A nanobody against a spore coat protein U/FanG domain

A glutamine on one strand of the target lay within reach of two loops of the starting nanobody, offering an amide that could both donate and accept hydrogen bonds. The target was a spore coat protein U/FanG domain-containing protein from Planctobacterium marinum. Nothing was measured in the laboratory: every structure was predicted, and every effect was judged from a computed interface score.

Target sequence: MKYASGSALVAIVTIAALQANAKISLEDTAQTSFDIGGEIAAECKVSNATSDNATSLDLSNASAQTAGTLSVWCNTGQNVADTTYSSANNGFLIDESGNQIAYNINVGDQANSLSLSSPQTVQQANGTGTGGDSEATDVAIIPQVNGFESSGSYSDTISVTVTYN

Starting nanobody: QVQLQESGGGSVQPGGSLTLSCAASGYTKRIKAMGWFRQAPGKENEGVAAILILTGSATYADSVKGRFTISRDNAKDTVYLRMNSLKPEDTAIYYCASASAMNLDPDQYNYWGQGTQVTVSS

Predicted complex (target, then binder):
């Protein structure tokens, strides 16, 4: 049991809210100020829209074929984000028999014929601020083929990670 | 077309430091990423460090992390590799190169300098 102790000028307040009281002095003026603040954490968002042909690419054709678009938004940066592309199969389309077709990608006008045998990082336009708008960026697939590839159902997965700076 | 010129190579003792420079000229607006690569006698060309020119983001080979720093000076169209705590296994010809994306795969780089020798030996 604690006694109300000994600060002779302390008001006895057991459960009442204490309010800090600013006291006016003769040196105070007609103006005062206090700081306020808060934080918004940095974040990025990315979405895709695949074309109808993304899972039915013409793998006998070595020309670039658009597979979809990406849209990027970050609440930081200066309208450019670092966007990293990686492939589950390290740059190959693979069928159930293990046959492989190498491919490269194009990322808009900024990067051509990238191999995804390892991750590739591209500087890419992003939306910023409250509007959320960004220009969609085309991603095209370039099969590395000559027309004599084995029959099969070939696939891969491309993962895209966006990092603010 | 883009031309790249390395400088700053030389001989140092183990534990020493060197800074390499790579100056770009020609159509430098094409350059989106620059990298440093090295080839030691009897070894394949390997990525050392790379940087995105606009954002300054960088990546490093595991063997040089914490010892080497890549940086750029866009006003001079120049990229630097500061190499600290050099080891004999860092002995190689060092090349700078440019590409449209950042990576450590030499086959992805389009324009190459002539190379500069770095020798680390007692």
């Amino acid at each position: 049991m604690k006694y109300a102790s000994g600060s002779a000028l302390v008001a006895i307040v057991t459960i009442a809210a204490l309010q800090a009281n600013a006291k006016i002095s003769l040196e105070d003026t007609a103006q005062t100020s206090f700081d306020i603040g808060g934080e918004i954490a940095a974040e990025c968002k990315v979405s895709n829209a695949t074309s109808d042909n993304a899972t039915s690419l013409d793998l006998s054709n070595a020309s670039a074929q658009t597979a979809g678009t990406l849209s990027v938004w970050c609440n930081t940066g200066q309208n450019v984000a670092d966007t990293t592309y990686s492939s589950a199969n390290n740059g190959f389309l693979i069928d159930e028999s293990g046959n492989q077709i190498a491919y490269n990608i194009n990322v808009g006008d900024q990067a051509n014929s990238l191999s995804l045998s390892s991750p590739q990082t591209v500087q890419q336009a992003n939306g910023t601020g409250t509007g959320g708008d960004s220009e969609a960026t085309d991603v095209a697939i370039i099969p590395q083929v000559n027309g004599f590839e084995s029959s099969g159902s070939y696939s891969d997965t491309i993962s895209v990670t966006v990092t603010y700076n | 077309q883009v031309q790249l010129q390395e400088s700053g190579g030389g001989s140092v003792q183990p534990g020493g430091s060197l800074t390499l420079s790579c100056a770009a000229s020609g159509y430098t607006k094409r350059i989106k990423a620059m990298g440093w690569f090295r080839q030691a006698p009897g070894k394949e060309n390997e990525g050392v460090a790379a940087i995105l020119i606009l954002t300054g983001s960088a990546t490093y080979a595991d063997s040089v992390k914490g010892r080497f720093t890549i940086s750029r000076d866009n006003a001079k169209d120049t990229v630097y590799l500061r190499m600290n705590s050099l080891k004999p296994e860092d002995t190689a010809i060092y090349y700078c190169a440019s590409a449209s994306a950042m990576n450590l795969d030499p086959d992805q780089y389009n324009y190459w300098g002539q190379g500069t020798q770095v020798t680390v030996s007692s």

Residues are numbered sequentially along each chain, without an antibody numbering scheme. The glutamine was Q123, which the binder's CDR2 loop met along with target V80, D82 and N165, while CDR3 lay against target A111, L114, S115, Q120 and T121. Each design was made from, and compared with, the best so far, called the working design.

The first design, L to D at position 52 with L to P at position 54, gave a large predicted loss. Both CDR2 leucines had rested on target Q123, and L54 had also touched V80 and bonded to Q123 through its backbone. No reliable pose emerged, but aspartate near the acidic target D82, or proline's restricted backbone, could have been responsible.

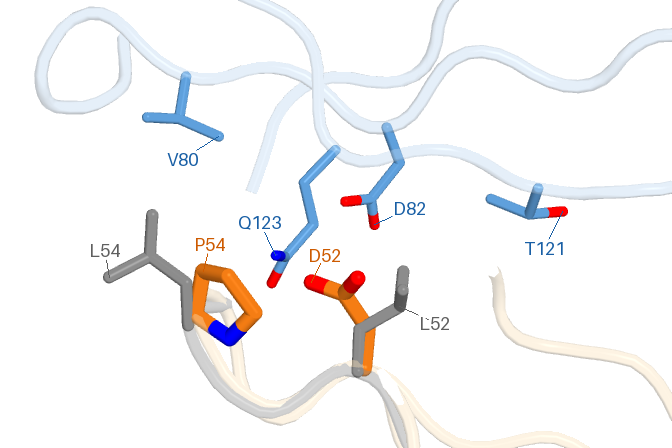
L to D at position 52 and L to P at position 54, overlaid on the earlier pose near target V80, D82 and Q123, with old side chains gray, new ones orange and target residues blue. Here and below, any dashes link polar atoms that lie close in one sampled model; some don't hold up in repeat predictions, and the text doesn't count them.

I to L at position 53 with N to P at position 103 was far inferior by the score. Binder I53 had only grazed target Q123, whereas N103 in CDR3 had hydrogen-bonded to Q120. Proline has no amide side chain for that bond, although the uncertain pose left the cause open.

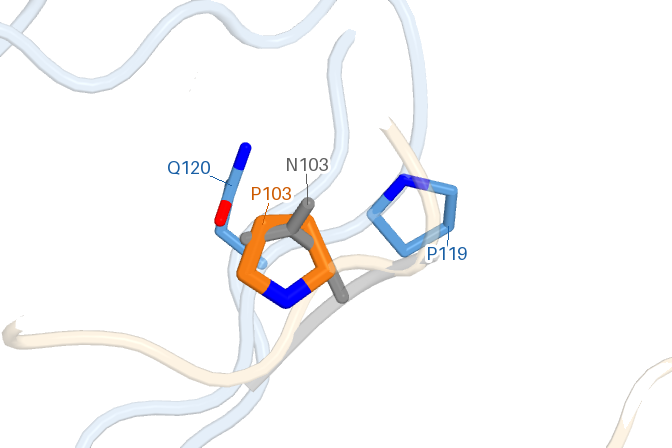
N to P at position 103, overlaid on the earlier pose beside target P119 and Q120.

With K to N at position 32 and L to I at position 52, predicted affinity fell sharply. K32 in CDR1 had scarcely reached target Q110 and Q123, and isoleucine merely moved the branch of a side chain resting on Q123. The binder could no longer be placed with confidence, which the old contacts did little to explain.

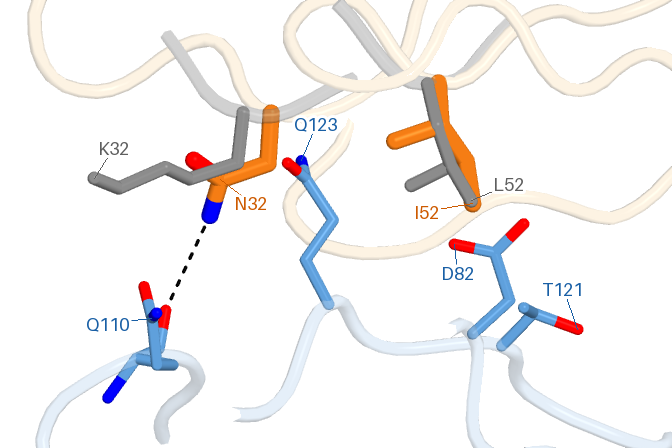
K to N at position 32 and L to I at position 52, with target D82, Q110 and Q123.

Q to N at position 108 alone was predicted to weaken binding greatly. This CDR3 glutamine had bridged the backbone of target S115 and the side chain of Q120 with hydrogen bonds. The new pose was unreliable, but an amide one carbon shorter plausibly could not span both.

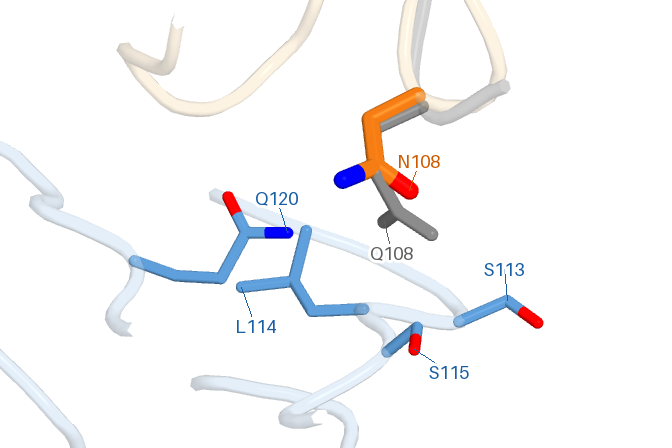
Q to N at position 108, beside target S115 and Q120.

S to L at position 57 produced a large predicted loss. The CDR2 serine had hydrogen-bonded to target D82 and N165, which a leucine side chain cannot do. That may have unsettled the complex, which had no dependable pose.

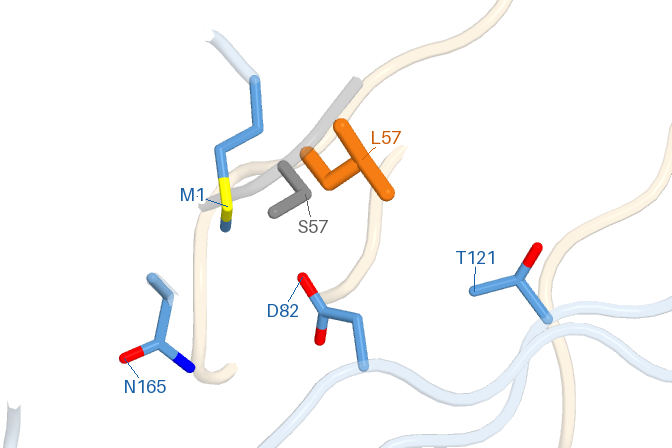
S to L at position 57, beside target D82 and N165.

Combining A to L at position 101 with Q to S at position 108 was much inferior by the score. Binder A101 had sat against target L114, where leucine might have been crowded, and serine was probably too short for the bridge from S115 to Q120. Neither idea could be checked in so uncertain a model.

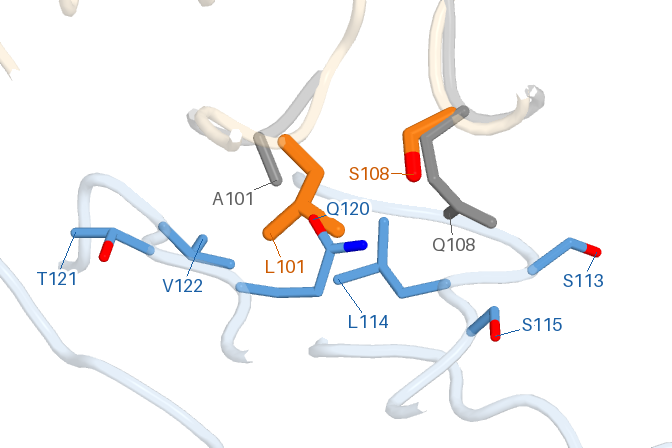
A to L at position 101 and Q to S at position 108, overlaid on the earlier pose near target L114, S115 and Q120.

Predicted affinity dropped steeply with S to T at position 100 and A to T at position 101. These small CDR3 residues had lain against target A111 and L114, respectively. Two adjacent branched side chains may have fitted poorly, though no trustworthy pose showed this.

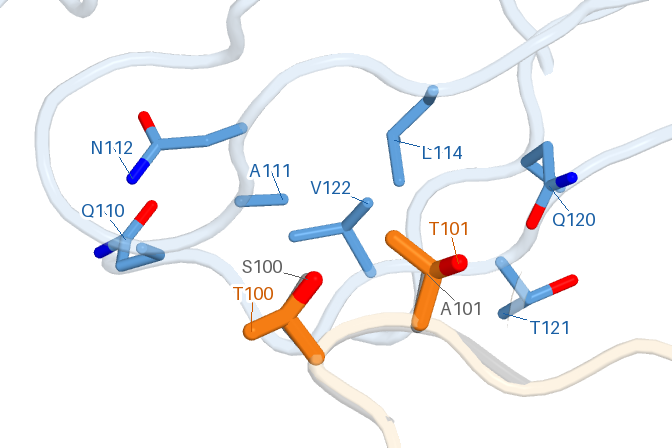
S to T at position 100 and A to T at position 101, overlaid on the earlier pose near target A111 and L114.

I to S at position 53 with A to L at position 101 brought a large predicted loss. The binder's placement was again doubtful. Because I53 had hardly met the target, extra bulk against target L114 was a reasonable suspect, but it was not isolated.

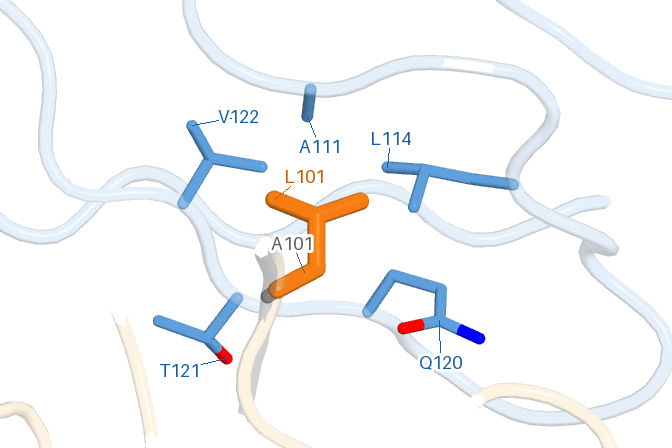
A to L at position 101, overlaid on the earlier pose near target L114 and Q120.

L to I at position 52 with S to T at position 100 was predicted to weaken binding severely. Each replacement put a branch next to the backbone, where the old residues had met target Q123 and A111. Shape may have mattered despite the similar chemistry, but the pose was too uncertain to say.

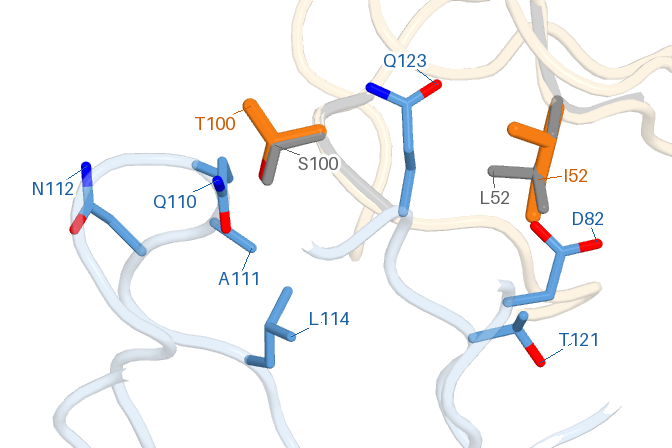
L to I at position 52 and S to T at position 100, with target A111 and Q123.

The single replacement M to N at position 102 was far inferior by the score. Binder M102 had paired its backbone with that of target T121 and packed against the same residue. Asparagine could in principle keep the backbone bond, so the loss of a credible pose suggested that the long nonpolar side chain mattered.

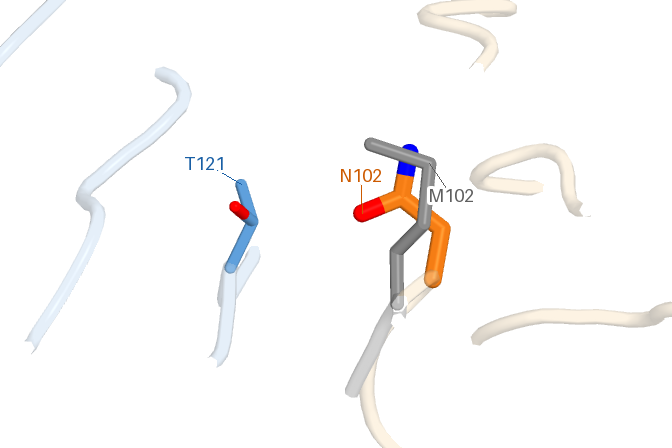
M to N at position 102, overlaid on the earlier pose beside target T121.

For T to Q at position 55, predicted affinity fell a long way. The CDR2 threonine had nestled among target V80, D82 and Q123, bonding to D82 and, through its backbone, to Q123. No firm pose remained, perhaps because glutamine held its polar group too far out for this compact arrangement.

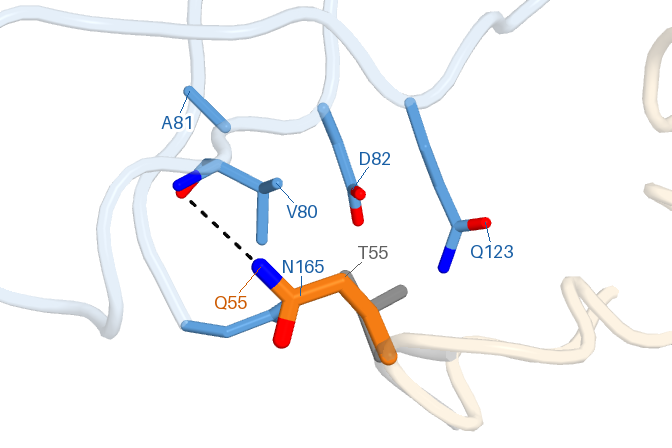
T to Q at position 55, among target V80, D82, Q123 and N165.

A to L at position 101 with N to S at position 103 led to a large predicted loss. Leucine again added bulk beside target L114, while serine shortened the residue that had bonded to Q120. Without a reliable pose, their effects could not be separated.

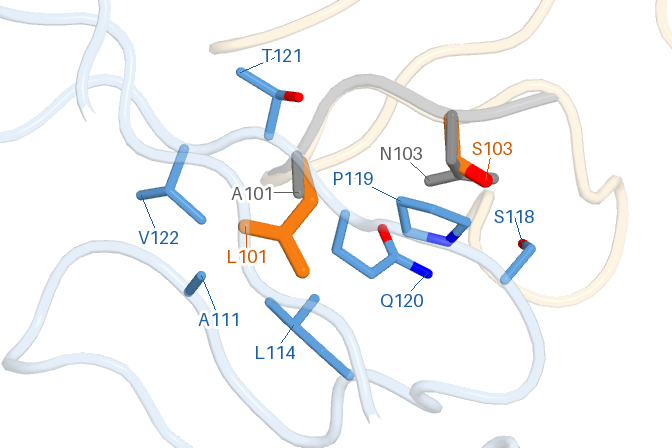
A to L at position 101 and N to S at position 103, overlaid on the earlier pose near target L114 and Q120.

L to I at position 52 with Q to E at position 108 was predicted to weaken binding markedly, and its pose was unresolved. Besides the altered shape against target Q123, glutamate kept glutamine's length but lacked its hydrogen-bond donor, which the bridge between S115 and Q120 may have needed.

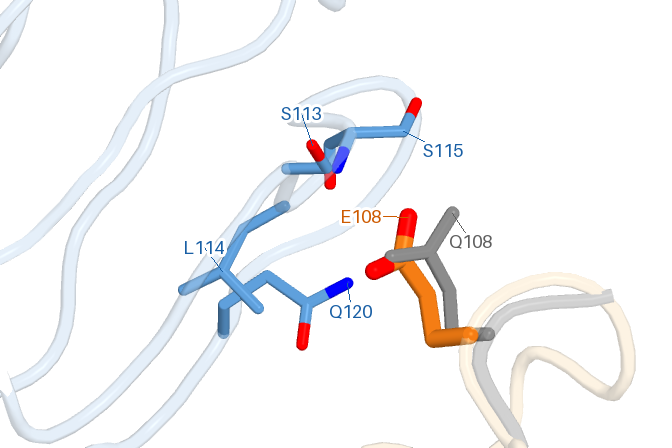
Q to E at position 108, overlaid on the earlier pose near target S115 and Q120.

I to T at position 53 gave a predicted gain. Where isoleucine had only brushed target Q123, threonine formed a hydrogen bond to it through the binder's backbone. The smaller, more polar side chain may therefore have helped indirectly, by letting CDR2 settle. This became the working design.

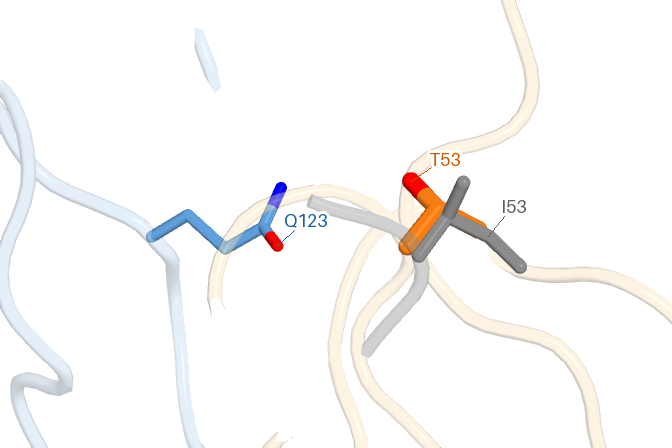
I to T at position 53, beside target Q123.

S to L at position 57, now alongside T53, was inferior by the score. Leucine lay against target D82 but gave up serine's hydrogen bonds to D82 and N165. The predicted loss was milder than before, perhaps because CDR2 was better anchored, and the serine stayed.

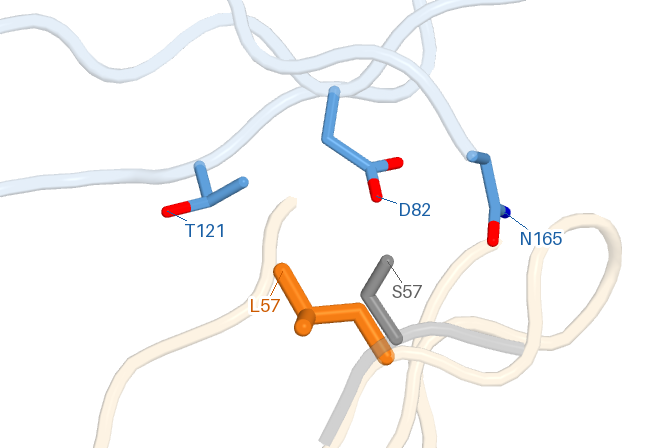
S to L at position 57 in the T53 design, beside target D82 and N165.

K to Q at position 32 with S to D at position 100 was predicted to strengthen binding greatly. Unlike the barely engaged lysine, binder Q32 packed against target Q110 and hydrogen-bonded to Q123 through both backbone and side chain. D100 kept the contact with A111, added Q110 and bonded to the backbone of N112, as suits a carboxylate facing a backbone NH. Neither could be credited alone, and both joined T53 in the working design.

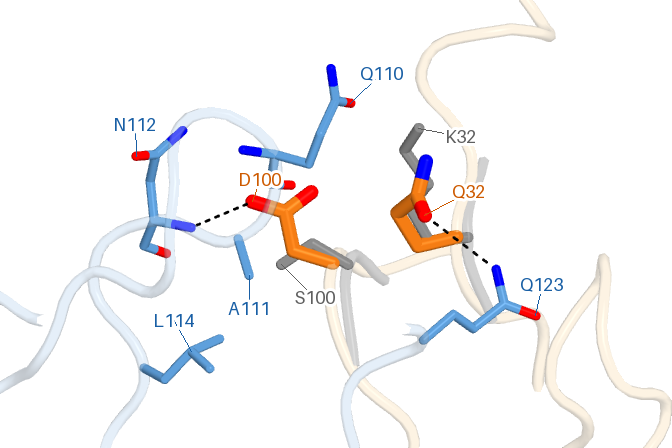
K to Q at position 32 and S to D at position 100, with target Q110, A111, N112 and Q123.

Q to D at position 32 with S to K at position 57 left predicted affinity essentially unchanged. Binder D32 kept both bonds to target Q123 but no longer touched Q110. K57 traded serine's hydrogen bonds for packing against D82, which binder L52 now also reached. Lysine's charge may have suited that aspartate better than leucine had, or the two replacements may have offset each other. Neither was carried forward.

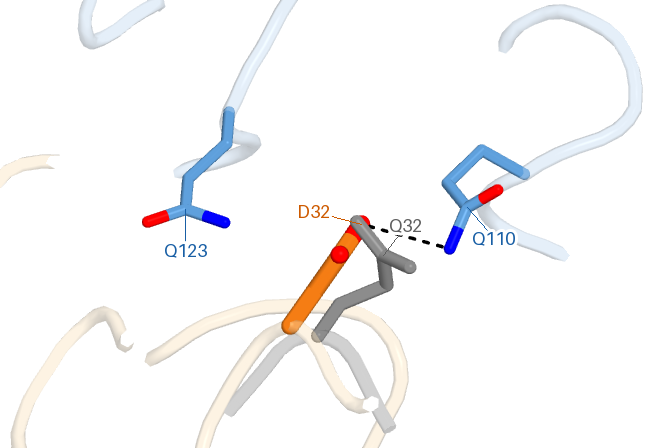
Q to D at position 32, with target Q110 and Q123.

T to A at position 53 with T to L at position 55 caused a large predicted loss. Binder A53 lost the backbone bond to target Q123. L55 packed against V80, A81, D82 and Q123 and kept its backbone bond to Q123, but forfeited the bonds T55 had by then made to D82 and N165. Binder L54 shifted its packing from Q123 to V80, and Q32 lost both bonds to Q123. Nonpolar contact apparently could not replace this polar network.

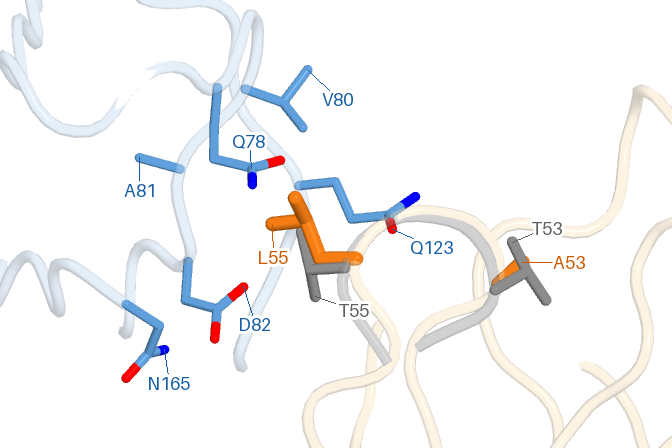
T to A at position 53 and T to L at position 55, with target V80, D82, Q123 and N165.

The best design carried K to Q at position 32, I to T at position 53 and S to D at position 100. It was far superior to the start by the score, with a confidently predicted interface.

Final nanobody: QVQLQESGGGSVQPGGSLTLSCAASGYTKRIQAMGWFRQAPGKENEGVAAILTLTGSATYADSVKGRFTISRDNAKDTVYLRMNSLKPEDTAIYYCASADAMNLDPDQYNYWGQGTQVTVSS

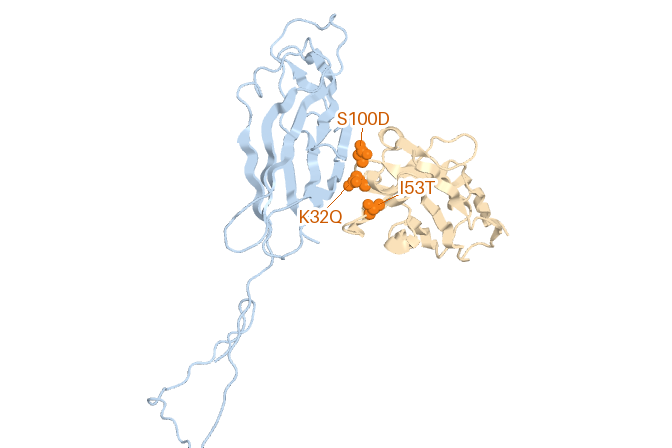
The final complex, with the target pale blue, the binder pale orange and the side chains that differ from the start as orange spheres.

The predictions favored a binder that surrounded target Q123 with hydrogen bonds, from glutamine or possibly aspartate at position 32 and from the backbone of T53, L54 and T55, with L52 packed alongside. Target D82 and N165 were well served by small hydroxyl residues at binder positions 55 and 57, though lysine at 57 was tolerated in one pairing. In CDR3, the favored residues were D100 against the backbone of target N112, a small A101 against L114, M102 along T121, and the amides of N103 and Q108 at Q120, with Q108 also reaching S115. The predictions argued most directly against glutamine at 55, leucine at 57 and asparagine at 102 or 108. Isoleucine at 52, threonine at 100, larger residues at 101 and proline at 54 or 103 also appeared unfavorable, but were only ever tried together with another replacement.